The target was a glutathione transferase from Sphingomonadales, and the binder was a nanobody. The site was a largely helical surface toward the target's C-terminal end, where aromatic and aliphatic side chains lay among threonines and charged groups.

The target sequence, possibly a single domain of the protein, was: MAATSMWRIGRKAMQIFGFPTSPYVRKVLVIAAEKGVEAELVEATPHKPTPEFLAASPFRMMPAMQDGDFTLPDSTAIAFYLDAKYPDPPLLPEEPQARGRAMWMDEFADTILSNSARAIAFNRTIGPSLLGLAKNEDAAAEAETAVTPALDWLEEQVPEQGWLVSDYSLADIAVASCIKTMTYGLDITFITSRPRTFAWLERVFQRPAWIEVTEKEVAMFKEAIVSRHHRSE

The starting nanobody was: QVQLQESGGGLVQAGGSLRLSCAASGSVKSILAMGWYRQAPGKEREFVAAISRAGTTSYRDSVKGRFTISRDNAKNTVYLQMNSLKPEDTAVYYCAAFTNPFTPKFDYWGQGTQVTVSS

Numbering runs sequentially along each chain and follows no antibody scheme. At the start, the nanobody's CDR2 loop met target residues D187, T189, T192 and S193, while CDR3 lay against a more hydrophobic area including Y184, I188, F198, F205 and F221. The framework also took part, with Y37 hydrogen-bonded to target E202 and F47 resting against target T192 and F198.

All structures were predicted, and each outcome was read from a model's rating of the interface, with nothing measured. Every round altered the best design so far, called the template, and was judged against it.

The first round substituted S to I at position 58, in CDR2, and the variant ranked far worse. The serine had hydrogen-bonded to target T192 and fitted closely against both T192 and S193. The variant could not be placed reliably on the target, so the cause can only be inferred, but a branched hydrocarbon may have needed more room than this spot offered.

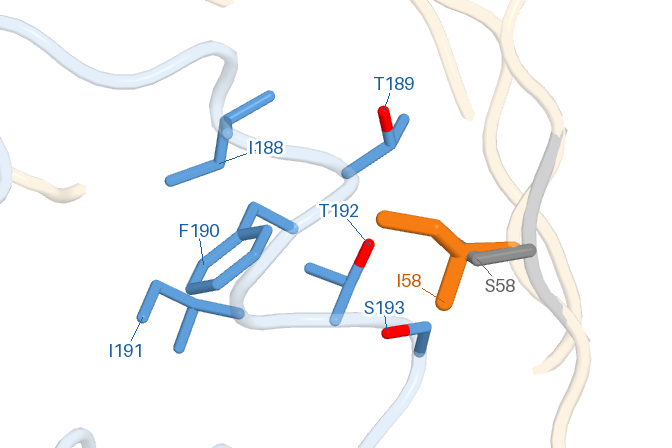
S to I at position 58 is laid onto the template's pose near target T189, T192 and S193, with the old side chain gray, the new one orange and target residues blue. These views use one predicted model apiece and draw its polar contacts as dashes; the description keeps to bonds found in a majority of the models.

The second round combined S to Q at position 52 with P to W at position 104, and predicted affinity fell steeply. In the template, S52 of CDR2 hydrogen-bonded to target D187, and P104 of CDR3 sat against target T183 and F205. Glutamine carries its polar group farther out than serine, while tryptophan replaces a compact, backbone-restraining ring with a bulky one. No dependable binding mode emerged, and either substitution could have been responsible.

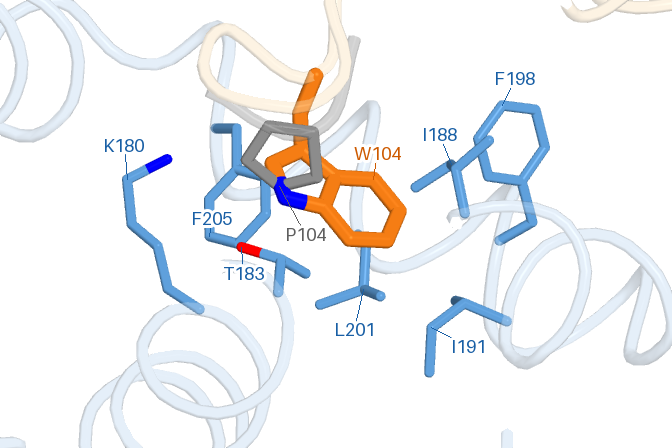
P to W at position 104 is shown with target T183, F198, L201 and F205.

In the third round, A to V at position 33, in CDR1, was predicted to destabilize the complex severely. The alanine had only grazed target I188. Valine might seem a natural way to enlarge a hydrophobic contact, yet the model lost confidence in the whole arrangement. So slight an original contact does not readily explain so large a loss.

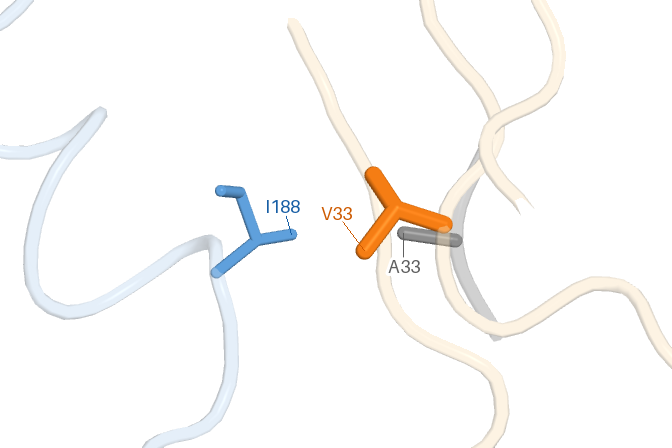
A to V at position 33 is overlaid on the template's pose beside target I188.

The fourth round tried S to W at position 58, which was far inferior by the score. Where serine had nestled against target T192 and S193, no trustworthy contacts could be assigned to tryptophan. The result was consistent with crowding, although both replacements so far had also been much more hydrophobic than serine.

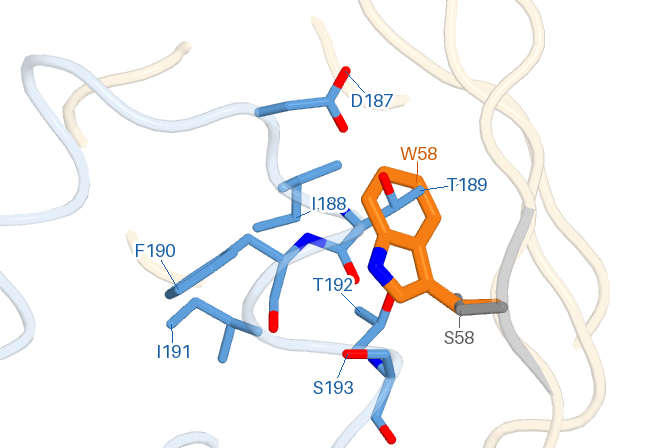
S to W at position 58 is superimposed on the template's pose with target residues D187 through S193.

S to N at position 58 followed in the fifth round and also ranked far worse. Asparagine can donate and accept hydrogen bonds, so in principle it could have replaced the serine's bond to target T192, but the variant found no convincing placement. Polarity was evidently insufficient. Since all three replacements were larger than serine, limited space was the simplest shared explanation.

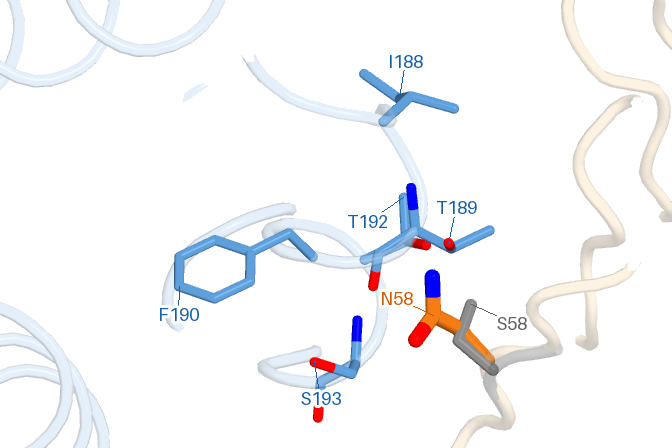
S to N at position 58 is laid onto the template's pose near target T189, T192 and S193.

The sixth round, P to E at position 104, was predicted to diminish binding greatly. Proline had offered a small nonpolar surface to target T183 and F205, whereas the glutamate's whereabouts remained uncertain. A carboxylate is costly to remove from water beside a phenyl ring, and losing proline may also have loosened the loop. Unlike the second round, this one showed that the position was sensitive on its own.

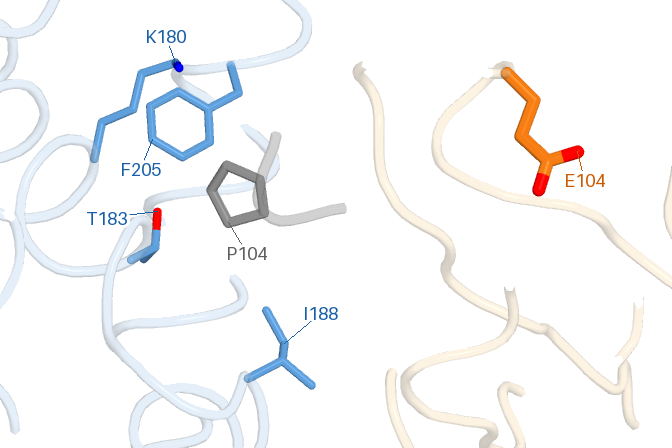
P to E at position 104 is overlaid on the template's pose with target K180, T183, I188 and F205.

With F to I at position 102, in the seventh round, predicted affinity fell, plainly but less steeply. This CDR3 phenylalanine had touched target T125, Y184 and F221 while its backbone hydrogen-bonded to target K180. The variant's geometry was unreliable. Isoleucine remains hydrophobic, but it is shorter and branches next to the backbone, so it perhaps could not reach the same surface. The starting design was still the template.

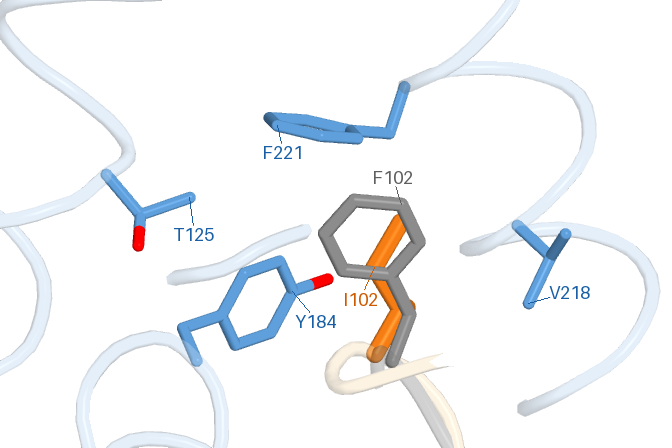
F to I at position 102 appears among target T125, Y184, V218 and F221.

The eighth round paired T to R at position 56 with F to M at position 102, and the variant ranked far better. In CDR2, the threonine had rested against target T189, whereas the arginine formed a salt bridge with target D187. In CDR3, methionine kept the backbone bond to target K180 and the contacts with Y184 and F221, exchanging T125 for V218. The neighboring binder residue P101 gained a backbone hydrogen bond to target T183.

Charge pairing could have helped, as could a flexible, unbranched chain that adapted to the aromatic patch more readily than isoleucine. Neither substitution was tested alone, so the credit cannot be divided. Both passed into the new template.

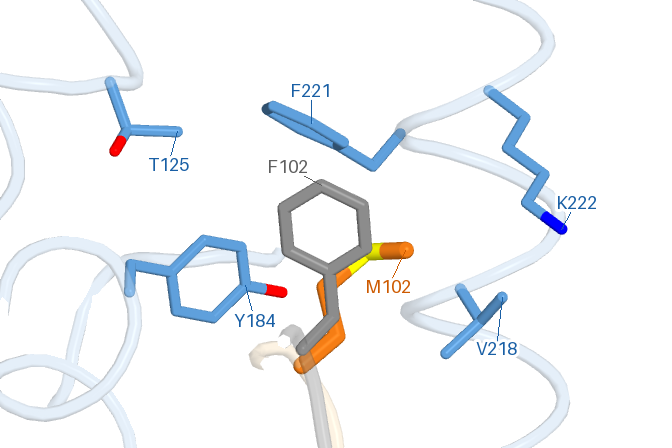
F to M at position 102 is shown with target T125, Y184, V218 and F221.

In the ninth round, F to Y at position 98 was superior by the score and was carried forward. Both rings lay against target I188 from the base of CDR3. Tyrosine's hydroxyl may have suited a partly exposed location, but it acquired no evident partner, and the contacts left the gain unexplained.

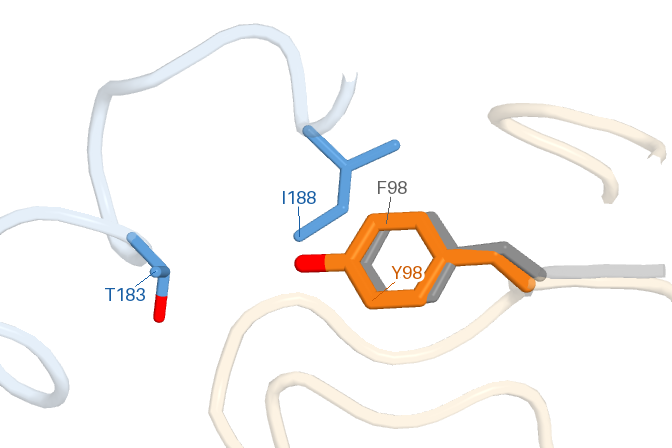
F to Y at position 98 is drawn beside target T183 and I188.

The tenth round made two CDR3 substitutions, T to K at position 103 and F to W at position 106, which together were predicted to destabilize the complex strongly. The template's T103 touched target T214, and its F106 met target F198. The variant gave no credible docking. Lysine might have been repelled by nearby target K180, or the larger indole might have spoiled the fit between the rings, but the two effects were not separated.

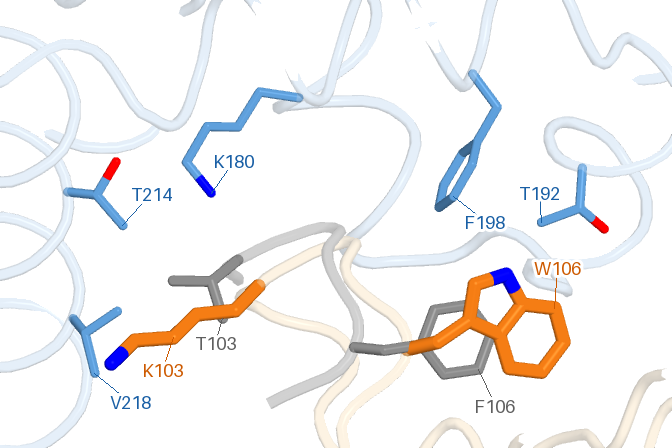
T to K at position 103 and F to W at position 106 appear with target K180, F198 and T214.

A to V at position 33 returned in the eleventh round, alongside P to L at position 101, and the pair ranked far worse. A33 had lightly brushed target I188, and the backbone of P101 had bonded to target T183. Neither replacement could be located with confidence. Leucine may have relaxed a useful loop shape, but the valine had already been damaging alone, so little could be concluded about position 101.

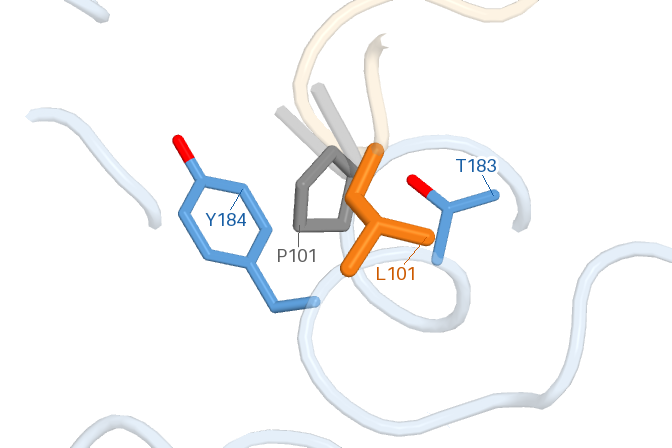
P to L at position 101 is shown next to target T183 and Y184.

The twelfth round introduced S to R at position 52, and predicted affinity dropped sharply. The serine had hydrogen-bonded to target D187. Although arginine can pair with aspartate, the model settled on no reliable complex. Binder R56 already engaged that carboxylate, and a second long cation may have been crowded or repelled. A need for a short side chain would also fit the earlier variant carrying glutamine here.

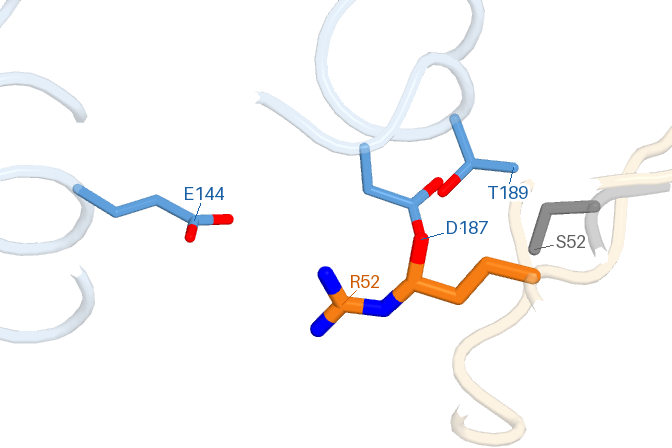
S to R at position 52 is drawn with target E144, D187 and T189.

In the thirteenth round, S to G at position 58 ranked about level with the template. The serine's hydrogen bond to target T192 disappeared, and its close fit against T189, T192 and S193 dwindled to glancing contact. Elsewhere, binder R56 gained a salt bridge with target E144, while binder D61 approached the like-charged target E155. These shifts may have offset one another, but the series as a whole suggested that smallness mattered more here than the hydroxyl. The template kept its serine.

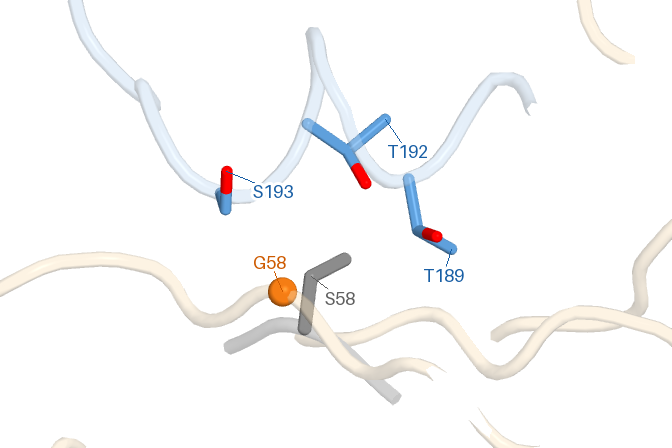
S to G at position 58 appears beside target T189, T192 and S193.

The fourteenth round joined T to S at position 103 with F to L at position 106 and was far inferior by the score. Each substitution trimmed a side chain, removing a methyl group near target T214 or an aromatic ring next to target F198, and the resulting arrangement was uncertain. With both larger and smaller pairs disfavored, a close steric match seemed likely at one or both positions.

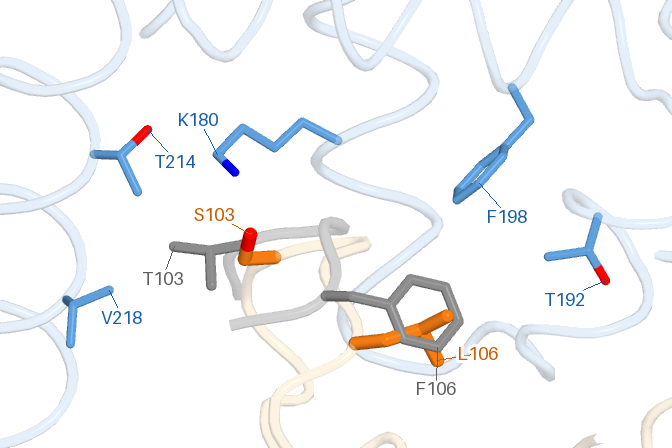
T to S at position 103 and F to L at position 106 are shown with target K180, F198 and T214.

K to L at position 105, in the fifteenth round, was predicted to boost binding. This CDR3 lysine had made no persistent contact with the target, whereas leucine settled against target E202 and F205. Binder R56 also picked up contact with target T189. A nearby glutamate might have seemed to favor lysine, but leucine probably made better use of the phenyl ring and the glutamate's hydrocarbon stem. The substitution entered the template.

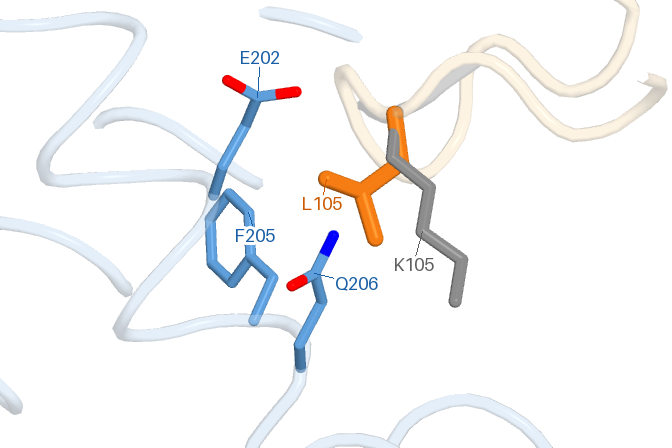
K to L at position 105 is drawn near target E202, F205 and Q206.

The sixteenth round combined Y to N at position 98 with P to E at position 101, and the variant ranked far worse. Asparagine still touched target I188, as tyrosine had. The proline, however, had been making backbone hydrogen bonds to target T183 and Y184, and glutamate merely skimmed target T183 and K222.

The changes spread beyond these positions. Binder R56 left target D187 and T189 for a salt bridge with E144, while binder S52 and F106 gained contact with target D187 and I188, respectively. Proline may have held the backbone in a bonding geometry, although loss of the aromatic ring at position 98 could also have contributed. Neither substitution was kept.

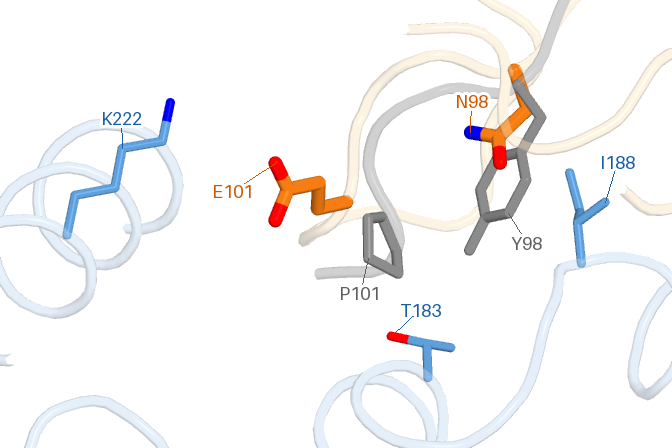
Y to N at position 98 and P to E at position 101 appear with target T183, I188 and K222.

The best design overall was therefore that of the fifteenth round, carrying R56, Y98, M102 and L105. It ranked far better than the start, and its interface was predicted with confidence.

Its sequence was: QVQLQESGGGLVQAGGSLRLSCAASGSVKSILAMGWYRQAPGKEREFVAAISRAGRTSYRDSVKGRFTISRDNAKNTVYLQMNSLKPEDTAVYYCAAYTNPMTPLFDYWGQGTQVTVSS

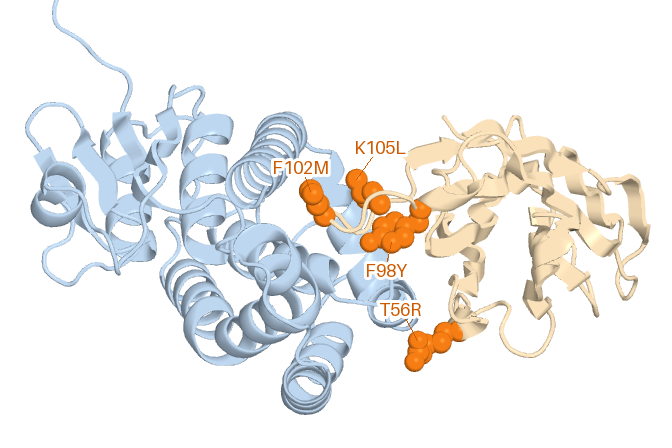
The whole final complex is shown with the target pale blue, the binder pale orange and the side chains that differ from the start as orange spheres.

Taken together, the predictions favored a largely hydrophobic CDR3 fitted to the target's helices. That meant tyrosine at position 98 against target I188, methionine at 102 against Y184, V218 and F221, leucine at 105 against E202 and F205, and phenylalanine at 106 against F198. The preferred loop kept prolines at 101 and 104, backbone hydrogen bonds to target K180, T183 and Y184, and threonine at 103, which in the final model also bonded to K180. In CDR2, the predictions favored serine at 52 and arginine at 56 around target D187, with a residue as small as serine or glycine at 58. Support for R56 and M102 was joint, and positions 101, 103 and 106 were varied only in pairs of substitutions. The framework contacts from Y37 and F47 persisted but were never tested.

The predictions disfavored larger side chains at binder positions 33, 52 and 58, isoleucine at 102, glutamate at 104, and every variant that gave up either CDR3 proline or resized positions 103 and 106 together.